# Tuning a minibinder against a Crp/Fnr family regulator

A methionine on one of the target's helices is the landmark of this site, with several binder side chains gathered around it. The target is a Crp/Fnr family transcriptional regulator from Pseudomonadota, and the binder is a helical design of 73 residues. Every structure and verdict here comes from computation, with no affinity ever measured.

Target sequence: MPTDESRLLELFNELNEADRHALIRYAEFLAGRPVAGLPQPQAAAPAEPVLPETPKPIPRPESESVIKAVKRLSESYYMLDKNKLLNETSPLVTEHVMYGKAAEEVIDRLETVFEEHYQAYLERWS

Starting binder: GKLSRSEIERRVFYANVAVAGTLMYGMDEEEFRELAKDPEEAIRFFGPEFRRFYRRELRRVLEEVEEAEEEEQ

The predicted pose of the binder on its target:
């Protein structure tokens, strides 16, 4: 724990100002946060009334790799918790890589996983 | 044919880098493929949570492979 924090500070202190800002933006990207400076960046009011978001309508291509499907589904279901999704998507991708399961079969199951997580997301609003 | 332990490790690692890079960070295939070539760099990039997750997934796969081999005997 102190080691990771100390290492980050050492790297940060070695960067010039522009690179420090780039590191912060990348850290925000990794944390899944919107870019600073968009609407309400300061003493922002309490979160606006939050309605459940709907998946972006991105059609499944006739042919795609398993990883492209993960990317498509993550873009479509951008509101879902990616850590929880990782726990279920990784074993499915591993079945493709390790056991040669057909890409189409794995993608069907990935779509089911994302849909199930979306239904759980919706249930938090009921 | 049976896969060696090192090949299983490589495939599981690649799958996990691909999924984590894509799902968590929006990486394209070129980005996570390059990252996967150097496991130590990938682990440093993704951090300790990823390392624990990868070890768990690897253990699961190795157990499944061992069970399958025993049933074939």
């Amino acid at each position: 724990m102190p080691t990771d924090e100390s290492r980050l500070l050492e790297l940060f202190n070695e960067l010039n100002e522009a690179d420090r800002h780039a590191l912060i933006r990348y850290a925000e990207f990794l944390a899944g946060r919107p870019v600073a400076g968009l609407p309400q960046p300061q003493a922002a009011a309490p979160a606006e009334p939050v309605l459940p978001e709907t998946p972006k309508p991105i059609p499944r291509p006739e042919s795609e790799s398993v990883i492209k499907a993960v990317k498509r589904l993550s873009e479509s279901y951008y509101m879902l918790d990616k850590n929880k999704l990782l726990n279920e998507t990784s074993p499915l991708v591993t079945e493709h890589v390790m056991y040669g399961k057909a890409a189409e079969e794995v993608i069907d199951r990935l779509e089911t996983v994302f849909e199930e997580h979306y239904q759980a997301y919706l249930e938090r609003w009921s | 044919g049976k896969l060696s332990r090192s090949e299983i490790e490589r495939r599981v690692f690649y799958a996990n880098v691909a999924v984590a890079g894509t799902l968590m960070y929006g990486m394209d295939e070129e980005e996570f493929r390059e990252l996967a070539k150097d496991p130590e760099e990938a682990i440093r990039f993704f951090g300790p949570e990823f390392r624990r997750f990868y070890r768990r997934e690897l253990r699961r796969v190795l157990e499944e492979v061992e069970e399958a081999e025993e049933e074939e005997q």

That methionine is target M98, contacted at the start by binder I8, R11, V12 and V61. Binder helix 1 runs from there past target V93 and L86 to I67, V70 and K71, while helix 4 lies alongside, reaching target N87 and Y99. Each round is compared with the baseline, the best design so far, and mutations carry forward only when they outrank it.

## The M98 and Y99 end

Round 1 tries R11→V in binder helix 1 and ranks level with the baseline. Valine keeps the contacts with target V97 and M98 but cannot make arginine's hydrogen bond to the V97 backbone. That bond seems dispensable, though new contacts elsewhere, including binder L3 against target M98, may compensate.

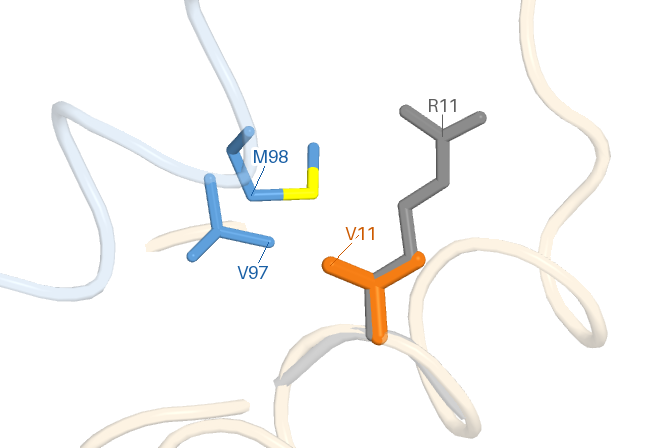
R11→V beside target V97 and M98, with the old binder overlaid on the new pose, the old side chain gray, the new one orange and target residues blue. Here and below, any dashes link polar atoms that lie close in one sampled model; the description keeps to bonds found in a majority of the models.

In round 2, L3→G/Y25→R/E64→Q gives a poorer predicted binder. Binder position 3 loses a faint touch on target M98, position 25 has no lasting contact either way, and Q64 still hydrogen-bonds to target Y99. These small differences neither explain the drop nor single out a mutation.

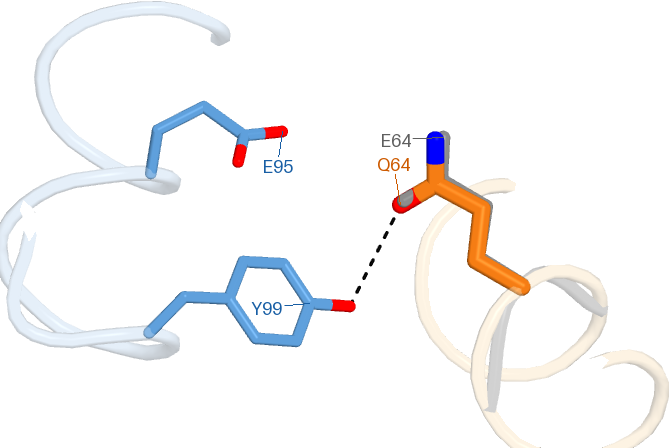
E64→Q near target E95 and Y99, with the old binder overlaid on the new pose.

## The C-terminal end of helix 1

L23→T, in round 3, is predicted to impair binding. The leucine nestles among target V70, K82, L85 and L86, whereas threonine reaches only K82, and its binder neighbors T22 and M24 also lose contacts. A short, polar side chain probably leaves this largely hydrophobic hollow underfilled.

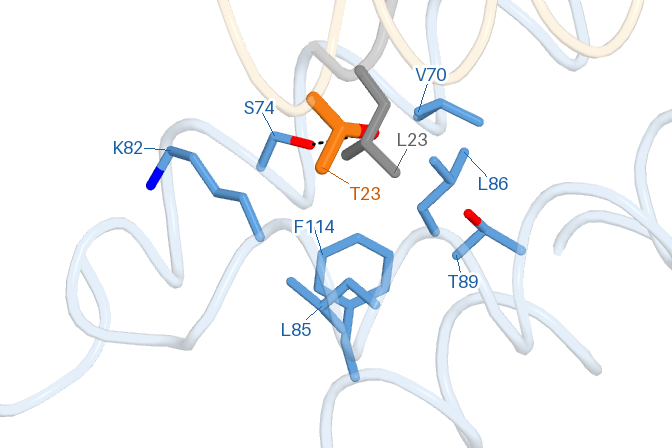
L23→T among target residues including V70, K82, L85 and L86.

Round 4 makes T22→I, which ranks higher and becomes the baseline. Both side chains lie against target I67, V70 and K71, but isoleucine offers more hydrocarbon and no hydroxyl, likely a better match for two aliphatic residues and a lysine's stem. The backbone of binder M27 also gains a hydrogen bond to K71, while binder A15 and A18 ease away from target V97 and I67.

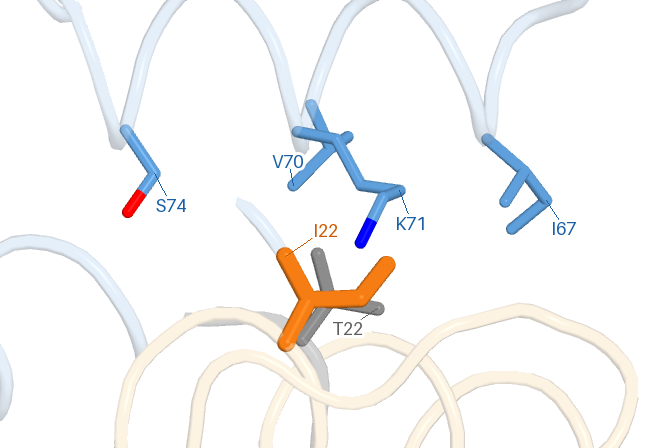
T22→I with target I67, V70, K71 and S74, the old binder superimposed on the new pose.

With M24→H, round 5 outperforms the baseline in silico, and the histidine is kept. It preserves methionine's contact with target K82 and adds a hydrogen bond to N83. A ring that can both pack and hydrogen-bond plausibly suits this polar rim better than a thioether does.

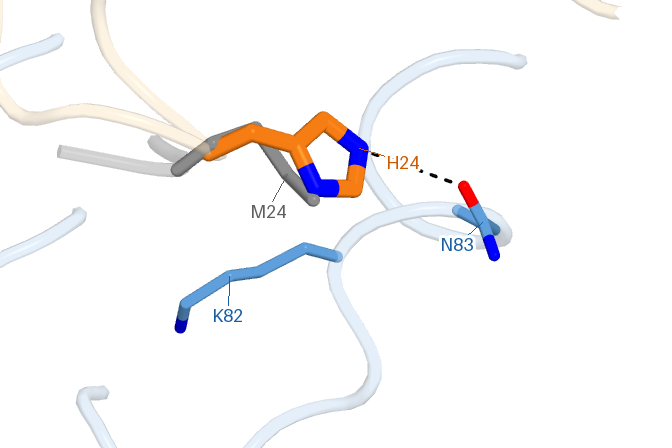
M24→H next to target K82 and N83.

## Across the face from L86 to M98

Round 6, R60→K, leaves the ranking essentially unchanged. The arginine on binder helix 4 only grazes target P91, and lysine makes no persistent contact. With the charge conserved, there is apparently little to lose.

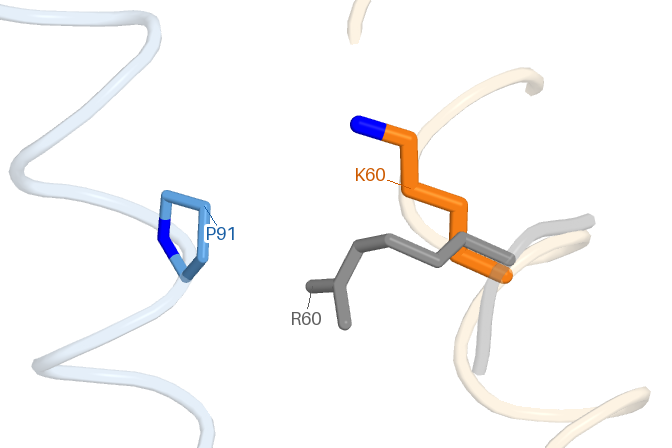
R60→K near target P91.

Round 7 combines V19→E/R56→M/E64→H and ranks far lower, with no reliable placement on the target. In the baseline, binder V19 sits against target L86, T89, S90 and V93, binder R56 hydrogen-bonds to target N87, and binder E64 skims target Y99. Burying a carboxylate at position 19 is a likely cost, as is losing arginine's hydrogen-bond donors, but the effects cannot be separated.

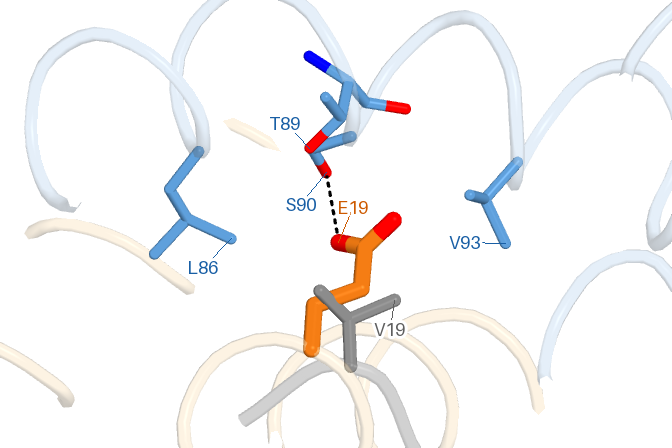
V19→E with target L86, T89, S90 and V93.

E57→D makes no appreciable difference to predicted binding in round 8. Glutamate only brushes target P91, while the shorter aspartate rests against it and hydrogen-bonds to S90. Among other rearrangements, binder N16 loses its own bond to that serine, so the gains and losses may cancel.

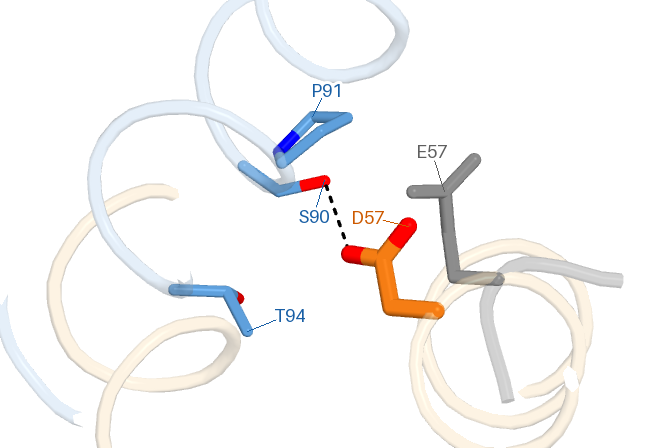
E57→D beside target S90, P91 and T94.

In round 9, I8→E/A18→V/F45→R yields a much poorer predicted binder, and the complex cannot be modelled with confidence. Beforehand, binder I8 contacts target M98, binder A18 lightly touches target I67, and F45 on binder helix 3 leans on target A22. Replacing hydrophobic residues with charged ones could be responsible, as could crowding from the larger valine.

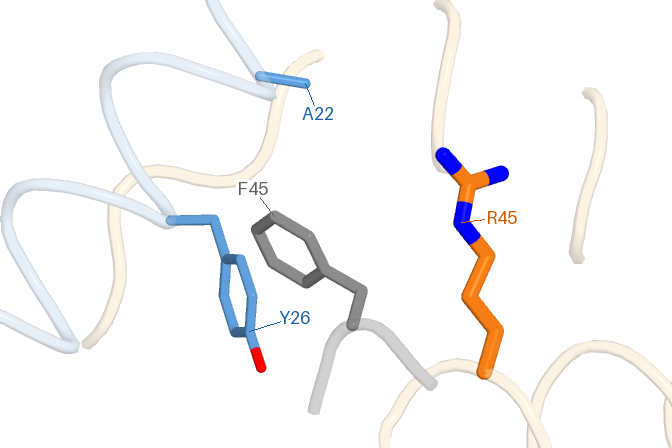
F45→R near target A22 and Y26, with the variant overlaid on the earlier design's pose.

Round 10 introduces L3→Q/L23→Y/R56→I and underperforms badly in silico, leaving no trustworthy pose. The original residues meet target M98, the L85/L86 pair and N87, respectively. Tyrosine may be too bulky for the space leucine fills, and isoleucine cannot replace arginine's hydrogen bond, though neither mutation is tested alone.

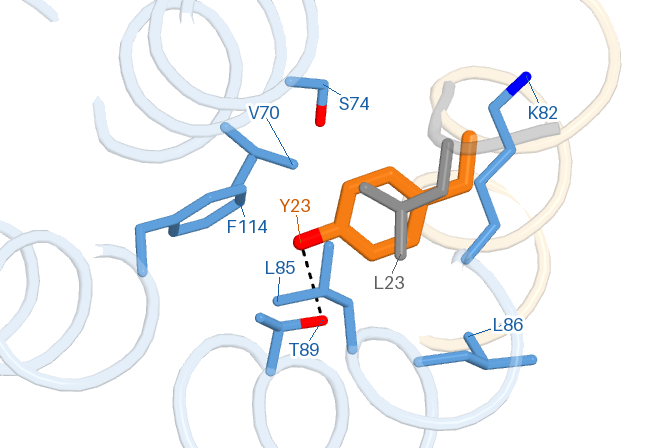
L23→Y among target residues including V70, L85, L86 and F114.

Round 11 brings I8→V/K37→E/F53→V, which is predicted to improve binding, so all three join the baseline. Binder V8 still contacts target M98, and position 37 has no stable target contact before or after. On helix 4, V53 retains phenylalanine's contacts with target L86 and N87 but gives up S90.

Nearby, binder E49 now settles against target N83, and binder R56 adds a hydrogen bond to the backbone of target N87. The smaller residue at 53 may let helix 4 sit more snugly, but the credit belongs to the set.

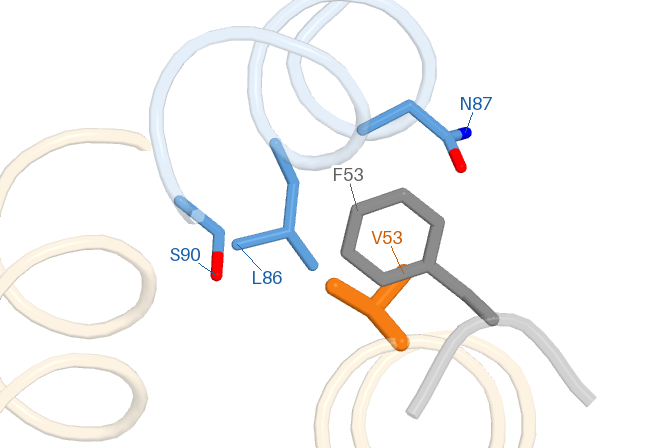
F53→V against target L86, N87 and S90.

Round 12 repeats E57→D on this baseline and again ranks about the same. Either acid now contacts target P91. Aspartate once more gains a hydrogen bond to target S90 as binder N16 loses one, which supports the idea that the serine merely changes partners.

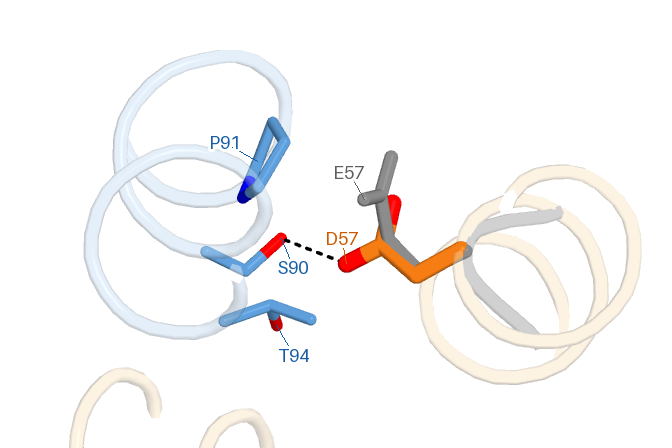
E57→D with target S90, P91 and T94, the old binder superimposed on the new pose.

## Helices 3 and 4

E41→A, in round 13, is neither a better nor a poorer predicted binder. The glutamate on binder helix 3 has no consistent target partner, and alanine only just reaches target Y26. The position looks peripheral.

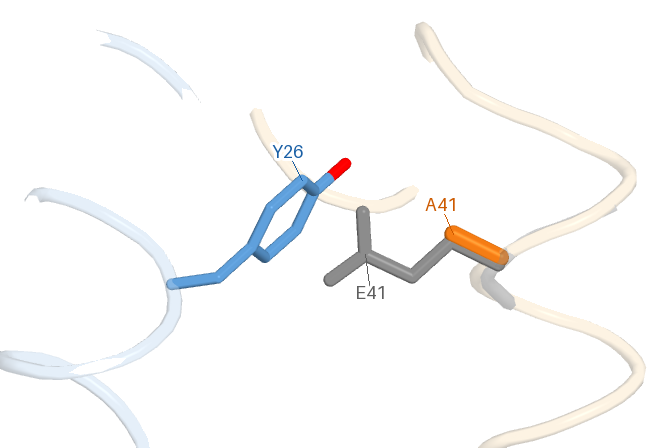
E41→A near target Y26, with the old binder overlaid on the new pose.

Round 14 reverses a charge with E49→K and ranks lower. Both residues contact target N83, but lysine loses glutamate's hydrogen bond to target N87. It also adds positive charge to a stretch of helix already bearing binder R52 and R56, facing the region of target K82, so repulsion may contribute.

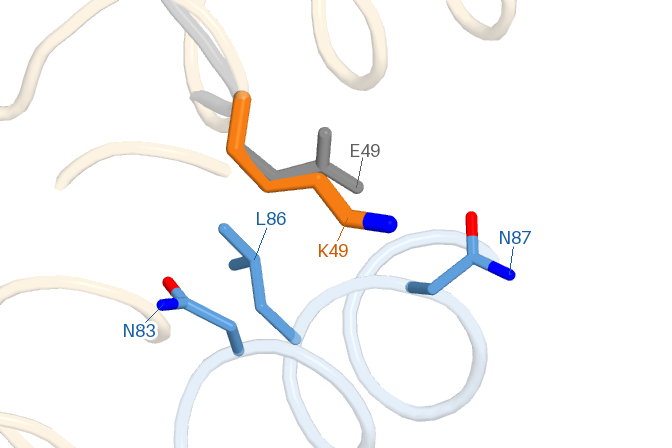
E49→K with target N83, L86 and N87, the old binder overlaid on the new pose.

In round 15, D28→S/E41→A/E49→I roughly ties with the baseline. Binder position 28 stays in glancing contact with target K71, and position 41 stays clear of the target. Binder I49 contacts target N83 but lacks the N87 bond, just as lysine does. Losing that bond therefore need not be costly, and charge may better explain round 14, although the accompanying mutations and a shifted pose leave this uncertain.

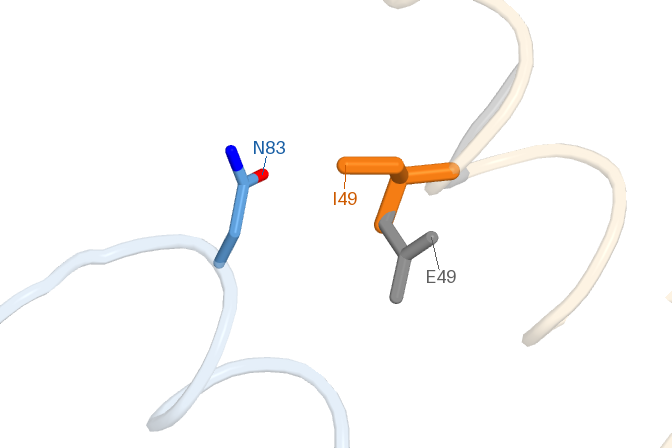
E49→I beside target N83, with the old binder superimposed on the new pose.

Round 16 tests A18→G/R60→K/E64→D, with little effect on rank. Glycine gives up a marginal contact with target I67, lysine remains at the fringe near target P91, and aspartate keeps the hydrogen bond to target Y99 while also packing against it. Binder N16 gains a bond to target T94 as binder A15 loses contact with V93 and T94, perhaps another even trade.

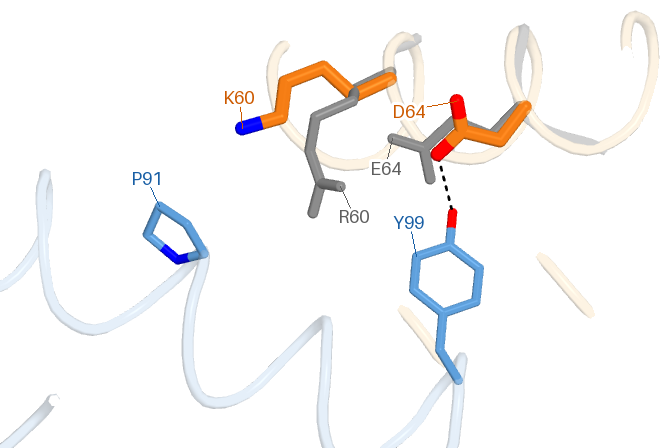
E64→D and R60→K with target P91 and Y99, the old binder overlaid on the new pose.

F50→V, in round 17, is predicted to impair binding severely. The contacts do not explain it, since phenylalanine hardly reaches target L86 and valine actually packs against it. One possibility is that the ring supports the binder's own core and holds the contact helices in position.

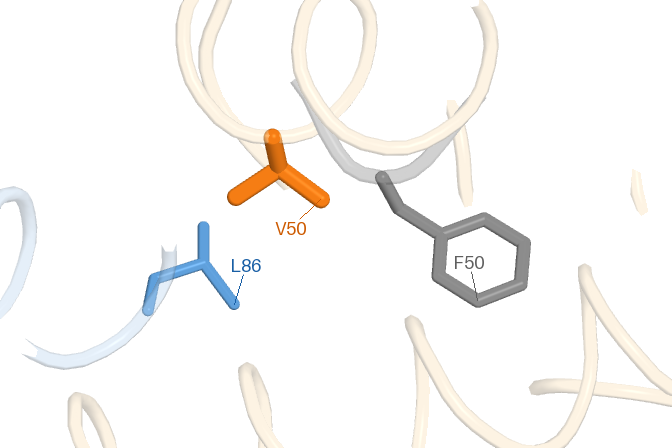
F50→V beside target L86.

## The flanks on helices 2 and 3

Round 18 makes F32→I on binder helix 2 and ranks on a par with the baseline. Phenylalanine's contact with target I67 disappears at no evident cost, perhaps because binder I22 already covers that residue.

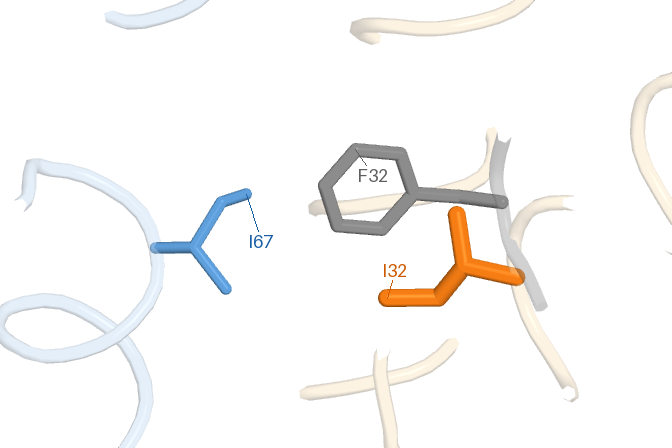
F32→I near target I67.

With F45→M, round 19 performs much like the baseline in silico. Binder F45 has no lasting target contact at this stage, whereas methionine reaches target R25, and binder N16 gains a hydrogen bond to target T94. These additions do not lift the ranking, so phenylalanine stays.

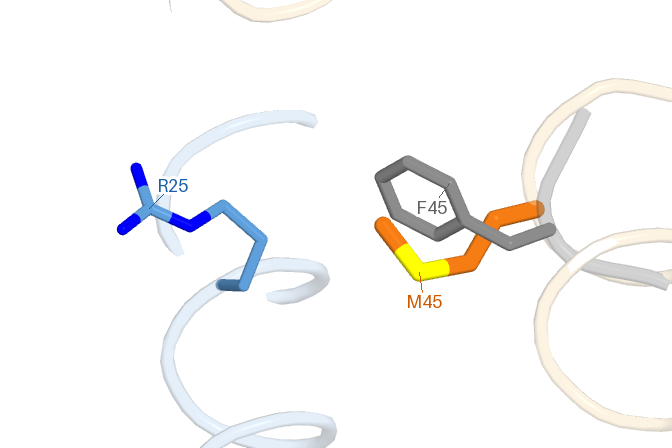
F45→M beside target R25, with the old binder overlaid on the new pose.

## The interface as a whole

The best design is the one from round 11, carrying I8→V/T22→I/M24→H/K37→E/F53→V. It ranks far higher than the starting binder, and its interface is predicted with confidence.

Final binder: GKLSRSEVERRVFYANVAVAGILHYGMDEEEFRELAEDPEEAIRFFGPEFRRVYRRELRRVLEEVEEAEEEEQ

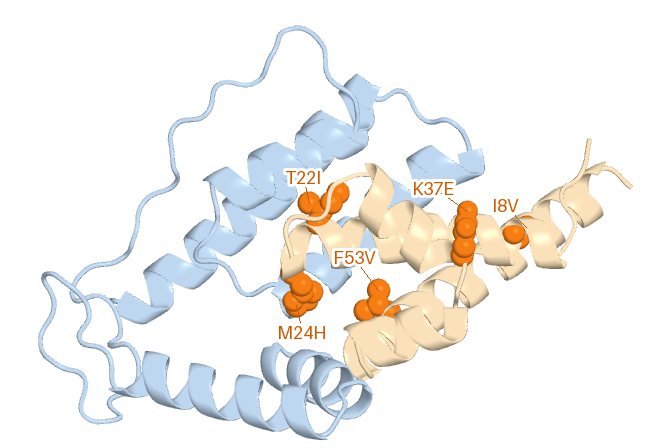
The whole final complex, with the target pale blue, the binder pale orange and side chains that differ from the start as orange spheres.

The predictions favor an aliphatic stripe along binder helix 1. At one end, V8, V12 and the stem of R11 surround target M98, joined by V61 from helix 4. In the middle, binder A15 and V19 cover the target surface from L86 to V97. The clearest single-mutation evidence comes at the other end, where isoleucine at 22, facing target I67 and V70, and leucine at 23, facing L85 and L86, each outrank threonine.

Beside that stripe, the models favor hydrogen-bonding partners for the target's polar rim. Binder H24 serves target N83, and binder E49, R52 and R56 converge on target N87, with a compact V53 alongside. Binder N16 pairs with target S90, and binder E64 with target Y99. Positions 11, 32, 41, 45, 57 and 60 each tolerate the single substitution tried, without a predicted gain.

The predictions argue against a small polar residue at binder position 23, a lysine at 49, and shrinking F50 to valine, however slight its contact with the target looks. Charges at hydrophobic positions such as 8 and 19, tyrosine at 23 and nonpolar replacements for R56 also deserve caution, though the evidence against them comes only from combined mutations.